Student: What is the target?

Tutor: The epsilon chain of ATP synthase, from an unclassified member of the Eubacteriales. The site is mainly a face of beta strands and their loops, with a helical patch alongside.

Student: Here are the sequences.

Target: MSDKKIRLQISTPDRDFYNGDVDMVVVKSVTGEMGILPHHLALATILDVGILKIKNENVEKQAVLNGGFMEIKNSVVSILTDSAEWPEEIDLERAKQAKERAEERLKMKDADIDFDRAEFALKKAINRIKNLENK

Starting minibinder: SLAKKFLKMAEKYAKLFKSALENKDVPVKIIDDEDGEERYLTLLPPQPDGTFRFEAYTEDGEPNYTDIDPKVLKRALAMLERIVEAYKKRLEEQ

A model of the two together, with the target as the first chain:
């Protein structure tokens, strides 16, 4: 009986990544995966490294969201991120190289290595590869 | 425009996260205009283990807690600050 859609708006520093009305959005919050339907309660949350899924009229689009911030208010889902990529925008070879560099740093037993940054870089690289391989 | 909206949003939450990292309580009220219910997201002072805690309430009024690692909060703040700077630069380059 509610036929309303969600207005999904996603912004990166260099572009408006998405702006449109959709049936459902799935994101990875730091607390877990969330499915967002029309009339979702207002909230704000930090997004984790994950796959964005946009479902509209029996079509699903997927994109990489490697961190971000989301606000839901008045059936508008607003996402801020500096790392959003469609599958066709992902450079697989660069993602594989980034994965290998991060894995090498995590294997080193060197007190000067920032393991938190290396772990986050690894997570982002794996997420990019995963999104492309699912196509 | 979408740029002005996201600039304001980024500034709002960057200020919130910066204040929280300075050990200040800053509640954010989020109102869902469709049902008129007031919702709160409150960023509590850090717990003894250094994690931050978001407090929110469910539809039944029961509290829900989400613990946030300080490095996650710092990474989110850094991203918001980059976005703020990027939108300001774009709006000035006309």
């Amino acid at each position: 009986m509610s036929d309303k859609k969600i207005r999904l708006q996603i912004s990166t520093p260099d572009r408006d990544f998405y702006n449109g009305d959709v049936d459902m959005v799935v994101v990875k919050s730091v607390t877990g995966e969330m499915g967002i339907l029309p009339h979702h309660l207002a909230l704000a949350t930090i997004l984790d490294v994950g796959i964005l899924k946009i479902k509209n009229e029996n079509v699903e689009k997927q994109a990489v969201l490697n961190g971000g911030f989301m606000e839901i208010k008045n059936s508008v889902v607003s996402i801020l991120t500096d790392s959003a990529e469609w599958p066709e925008e992902i450079d697989l070879e660069r993602a594989k190289q980034a994965k290998e560099r991060a894995e090498e740093r995590l294997k080193m037993k060197d007190a000067d290595i920032d393991f938190d940054r290396a772990e986050f870089a690894l997570k982002k690289a794996i997420n990019r590869i995963k999104n492309l391989e699912n196509k | 425009s979408l740029a002005k909206k996201f600039l304001k949003m980024a500034e709002k939450y960057a200020k919130l996260f910066k204040s929280a990292l300075e050990n200040k309580d800053v509640p954010v009220k989020i109102i869902d205009d469709e049902d008129g219910e007031e919702r709160y997201l409150t960023l509590l002072p850090p717990q003894p283990d250094g994690t931050f805690r978001f407090e929110a309430y469910t539809e039944d009024g029961e509290p829900n807690y989400t613990d946030i690692d300080p490095k996650v909060l710092k990474r989110a703040l850094a991203m918001l600050e980059r976005i703020v700077e990027a939108y300001k630069k774009r709006l000035e380059e006309q």

How do they meet?

Tutor: All structures and outcomes here are computed, and no affinity is measured. The binder's first helix lies across target Q9, S11, F69, E71, S78 and L80. Its second runs from target D116 and F120 past I46 and D82 to P13, and its strands reach target A44 and I46.

Student: Is predicted binding preserved in the K71R/M79K variant?

Tutor: Yes, essentially preserved. In the second helix, R71 loses the lysine's salt bridge to target D116. K79 gives up methionine's packing on target G68 and T81, but forms a salt bridge with target D82 and a hydrogen bond to the target's N66 backbone. These changes may offset each other. The start remains the best design so far.

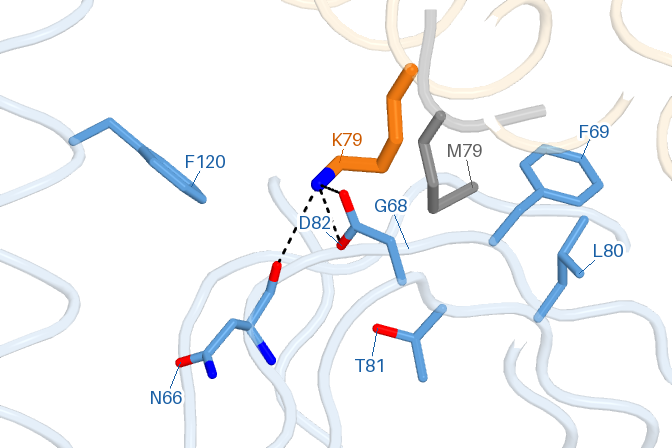
M79K near target N66, G68 and D82, with the old side chain gray, the new one orange and target residues blue. Each close-up shows one of several predicted models, with close polar atoms joined by dashes; the text goes by what most predictions agree on, which may be fewer bonds.

Student: Does M9E show enhanced predicted affinity over the best design so far?

Tutor: No, diminished. In the first helix, M9 packs against target F69, E71, S78 and L80. Glutamate keeps only F69 and E71, and puts its negative charge beside E71's. The binder shifts, and its K5 loses hydrogen bonds to target Q9 and S78. Repulsion and lost hydrophobic packing are likely causes.

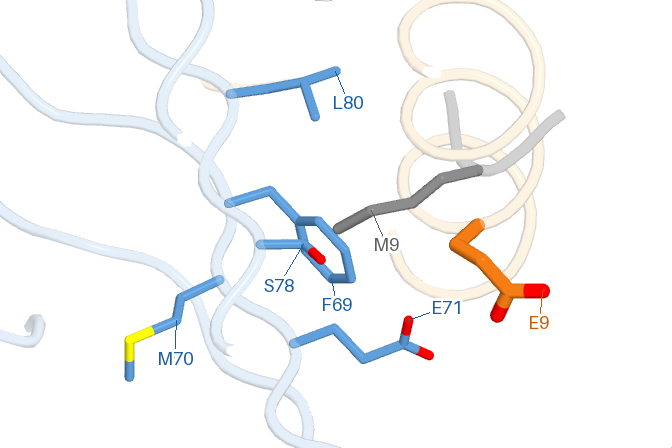
M9E among target F69, E71, S78 and L80.

Student: Would M9I/D33Y be a predicted gain or loss?

Tutor: Neither one. I9 only grazes the methionine's partners, while loop position 33 goes from brushing target N74 to having no lasting contact. Looser packing at 9 seems tolerable, which suggests charge is glutamate's larger problem.

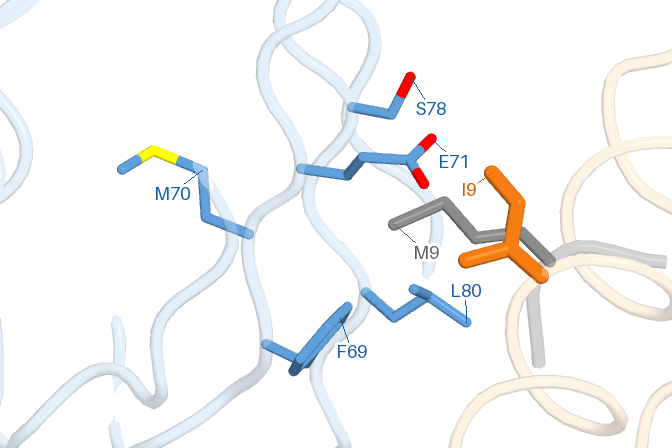
M9I beside target F69, E71, S78 and L80.

Student: Is D33E/Y87R predicted to retain, exceed or fall short of the binding of the best design so far?

Tutor: It retains it. In the second helix, R87 keeps tyrosine's hydrogen bond to target S11, adds others to the target's T12 and R15 backbone, and pairs with target D16. E33's backbone bonds to target N74. The extra polar contacts bring no clear benefit, perhaps because these groups must shed water to form them.

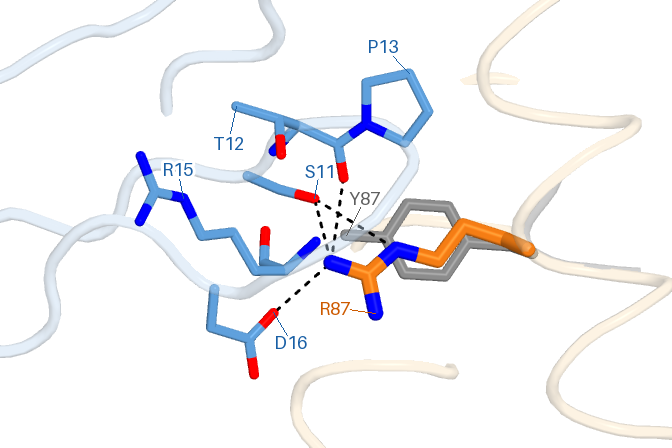
Y87R near target S11, T12, R15 and D16.

Student: Does Y13F preserve binding in the model?

Tutor: Yes, essentially. This first-helix ring still packs against target F69 and E71, but without the hydroxyl it cannot hydrogen-bond to E71. That bond appears dispensable.

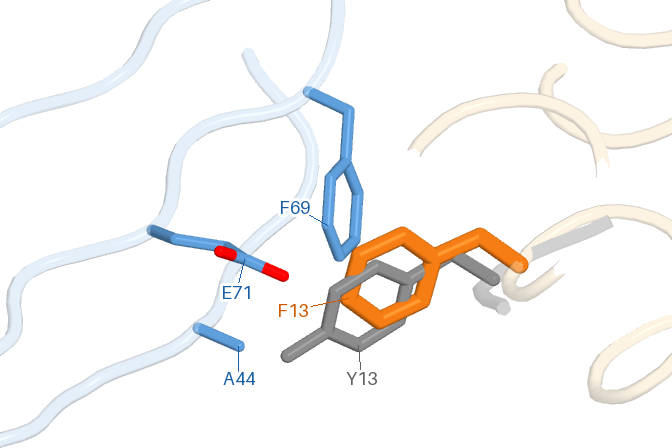
Y13F beside target F69 and E71.

Student: Is Y87F expected to enhance affinity?

Tutor: No, it is comparable. Phenylalanine gives up the hydrogen bond to target S11 and rests against target P13 and L80. Hydrophobic contact may make up the difference.

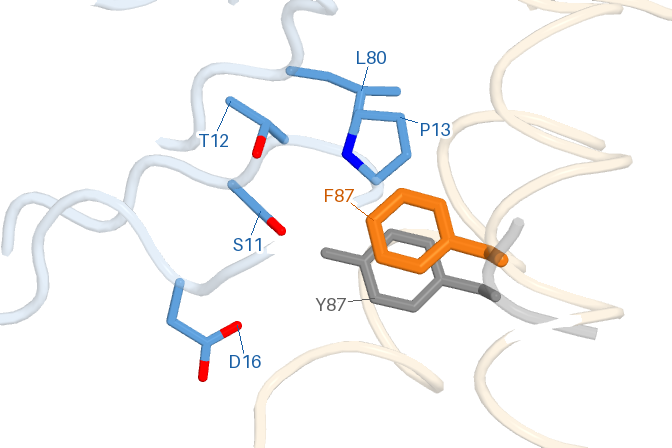
Y87F near target S11, P13 and L80.

Student: Would L2I/F6R be a gain or a loss for modelled binding?

Tutor: Neither. In the first helix, L2 packs on target Q9, D16 and N19, whereas I2 just brushes N19. R6 keeps phenylalanine's packing on target S11 and L80 and hydrogen-bonds to target Q9 and S78. Binder K5 loses its bonds to those same residues, so arginine seems to take over its role.

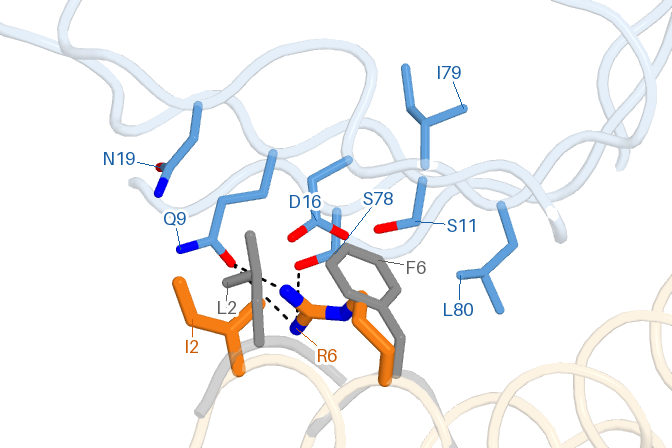
F6R and L2I near target Q9, S11, N19, S78 and L80.

Student: Where does D33E/M79Q stand in predicted binding against the best design so far?

Tutor: About level. Q79 loses methionine's packing on target G68 and T81, but hydrogen-bonds to the G68 backbone and to target D82. E33 makes no persistent contact. As with lysine, a long polar side chain seems to suit position 79.

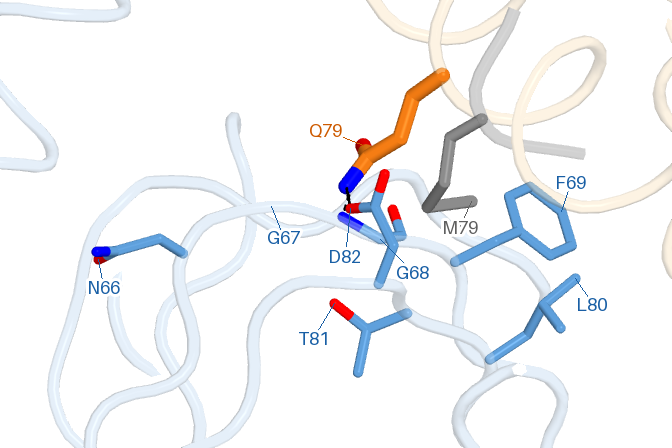
M79Q near target G68, T81 and D82.

Student: Is predicted binding preserved with L80M?

Tutor: Yes, essentially. The binder's L80, in the second helix, hardly reaches the target's own L80. Methionine packs against both that leucine and target F69, yet the added contact brings no clear gain.

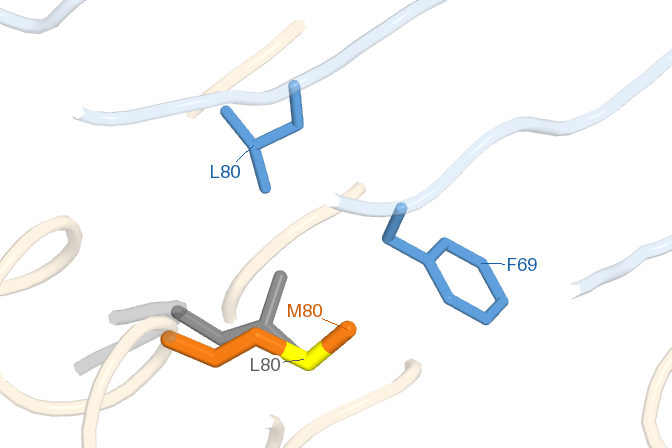
Binder L80M beside target F69 and L80.

Student: Does L2D/Y87F show enhanced computed affinity?

Tutor: No, comparable. D2 trades leucine's packing for a hydrogen bond to target N19, and sits near the like charge of target D16. F87 again loses the bond to target S11, packing on target T12, P13 and L80. The helix tip may be exposed enough for water to soften the repulsion.

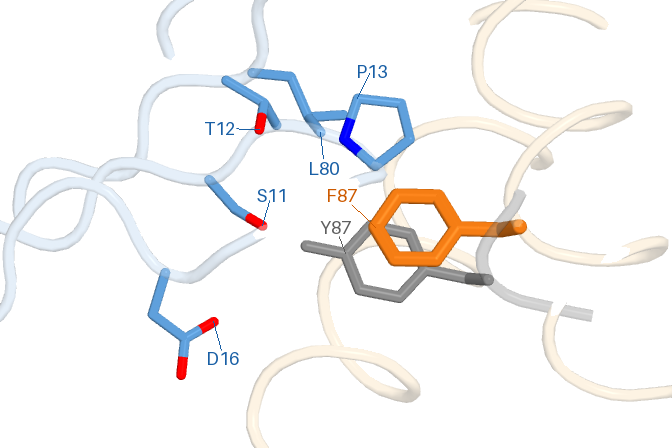
Y87F near target S11, T12, P13 and L80.

Student: Would K71E be a predicted gain or loss?

Tutor: Neither one. The salt bridge to target D116 becomes a meeting of two negative charges, so that pairing probably contributes little. The start is still the best design so far.

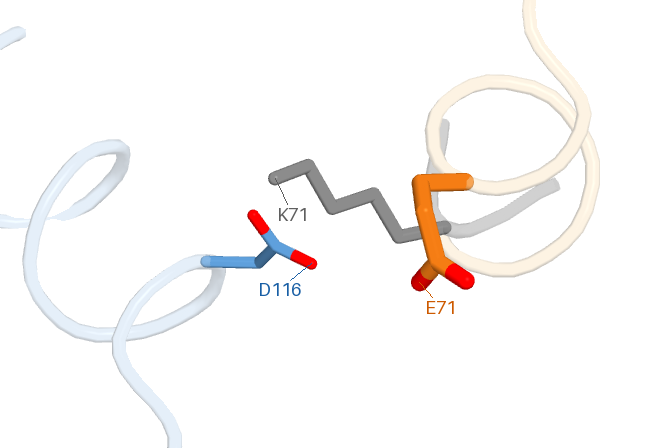
K71E beside target D116.

Student: Is Y13L predicted to retain, exceed or fall short of that design's binding?

Tutor: It exceeds it, and is carried forward. Leucine keeps the packing on target F69 and lets go of target E71, as does binder K12. In the binder's strands, A56 now packs on target L43, and T66 hydrogen-bonds to the target's A44 backbone. Removing only the hydroxyl makes little difference, so the smaller, nonaromatic side chain may let the binder settle more snugly.

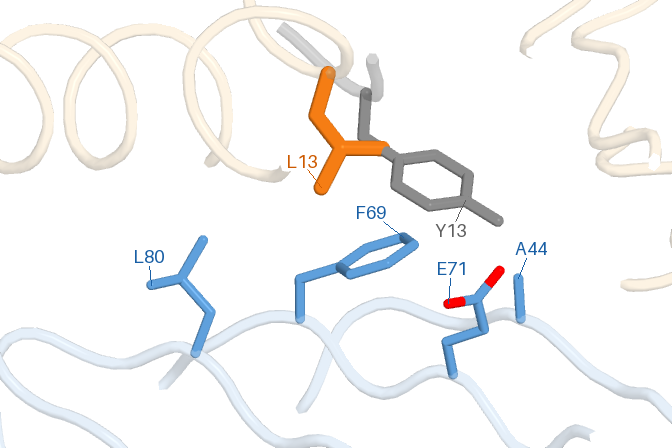
Y13L near target A44, F69 and E71.

Student: Is modelled binding preserved when F54Q/M79V is added?

Tutor: No, it is greatly reduced. F54, on the third strand, packs against target T45, I46 and F69, while glutamine only skims target A44 and T45. V79 loses target G68 and scarcely reaches target D82. Binder A56 also leaves target A42 and L43. Putting a polar group on a hydrophobic patch could be costly, as could a branched valine in a helix, but neither mutation is seen alone.

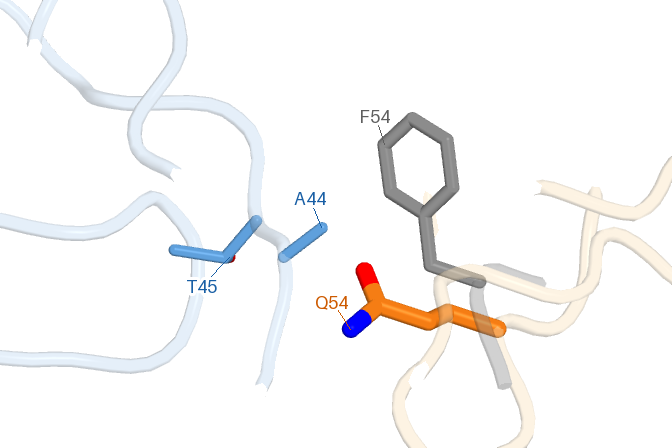
F54Q near target A44 and T45, with the old binder laid onto the new pose.

Student: Does D67P/Y87H show enhanced predicted affinity over the Y13L design?

Tutor: No, diminished. P67, on the fourth strand, packs on target T31, which aspartate only grazes. H87 keeps the hydrogen bond to target S11 but loses the contacts tyrosine makes here with target T12, P13 and L80. Binder I83 and R90 also lose P13. Weaker cover of that loop may be responsible, or proline may strain the strand.

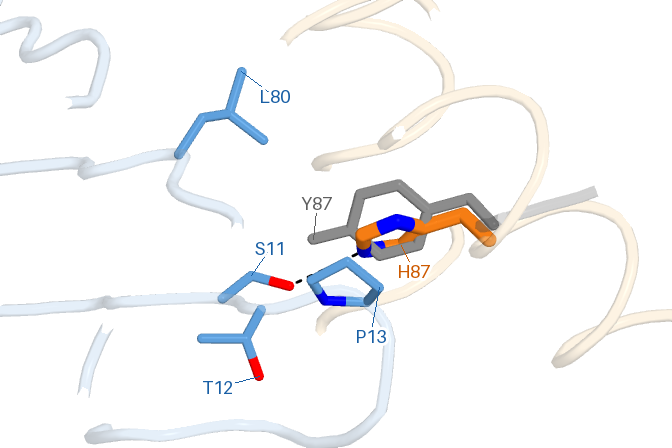
Y87H near target S11, T12, P13 and L80.

Student: Would T66Y be a gain or a loss for expected binding?

Tutor: A loss. On the fourth strand, threonine packs on target T45 and bonds to the target's A44 backbone. Tyrosine does neither, resting on target T31, and binder F54 loses target T45 and F69. The ring is probably too bulky for this spot. Y13L remains the best design so far.

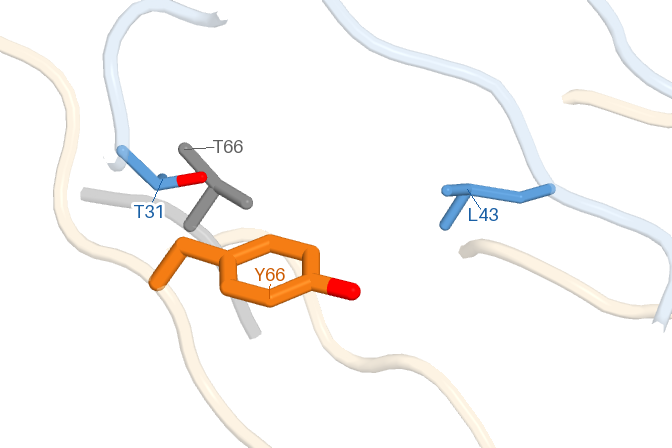
T66Y near target T31 and L43, with the old binder laid onto the new pose.

Student: Is F54L/T66V predicted to retain, exceed or fall short of that design's binding?

Tutor: It exceeds it, and is carried forward. L54 packs on target A44 in place of T45, I46 and F69. V66 gives up the hydrogen bond to A44, keeps target T45 and adds target T31. Binder K5 also regains its bond to target S78. Compact hydrophobic side chains seem to fit these strands well, though the credit cannot be divided between the mutations.

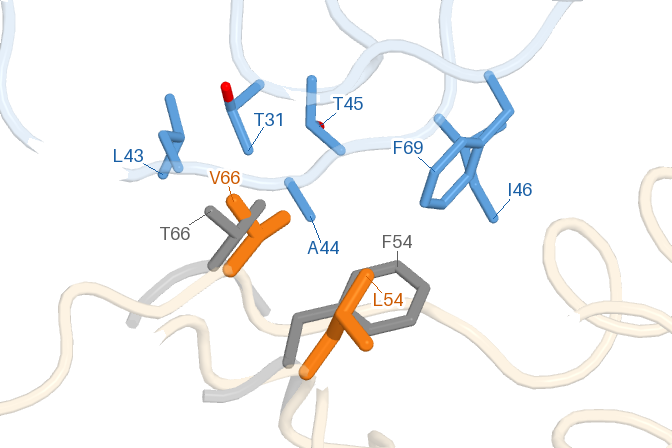
T66V and F54L near target T31, A44, T45, I46 and F69.

Student: Which design is best overall?

Tutor: Y13L/F54L/T66V, which has a confidently modelled interface and better predicted binding than the start.

Final design: SLAKKFLKMAEKLAKLFKSALENKDVPVKIIDDEDGEERYLTLLPPQPDGTFRLEAYTEDGEPNYVDIDPKVLKRALAMLERIVEAYKKRLEEQ

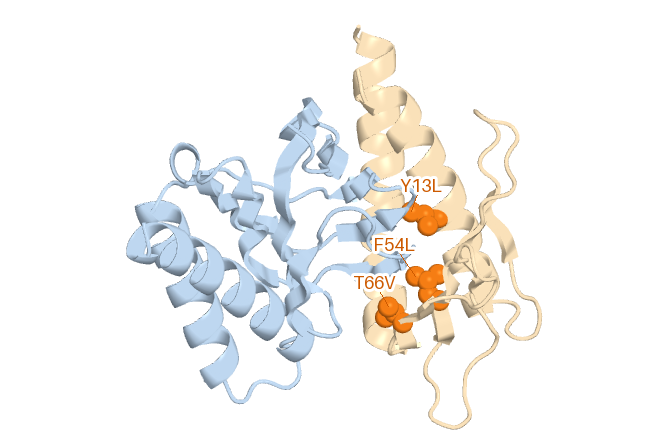
The final complex, with the target pale blue, the binder pale orange and the side chains that differ from the start as orange spheres.

Student: What does this target want from a binder?

Tutor: The predictions favor hydrophobic cover of its strand face. Binder F6 covers target L80, M9 and L13 meet target F69, and F17, I68, V72 and A76 gather around target I46. Binder I83, A86 and Y87 cover target P13. Several of these positions are never varied, so their roles are inferred from contacts.

The favored choices are leucine at binder 13 and, as a pair, leucine at 54 with valine at 66, against target A44, T45 and T31. Position 9 suits a hydrophobic residue, 79 accepts methionine, lysine or glutamine, and 87 accepts tyrosine, phenylalanine or arginine. Positions 2, 33 and 71 appear forgiving, and added salt bridges bring no clear gain.

The predictions disfavor glutamate at binder 9 beside target E71, a bulky ring at binder 66, and the combinations F54Q/M79V and D67P/Y87H.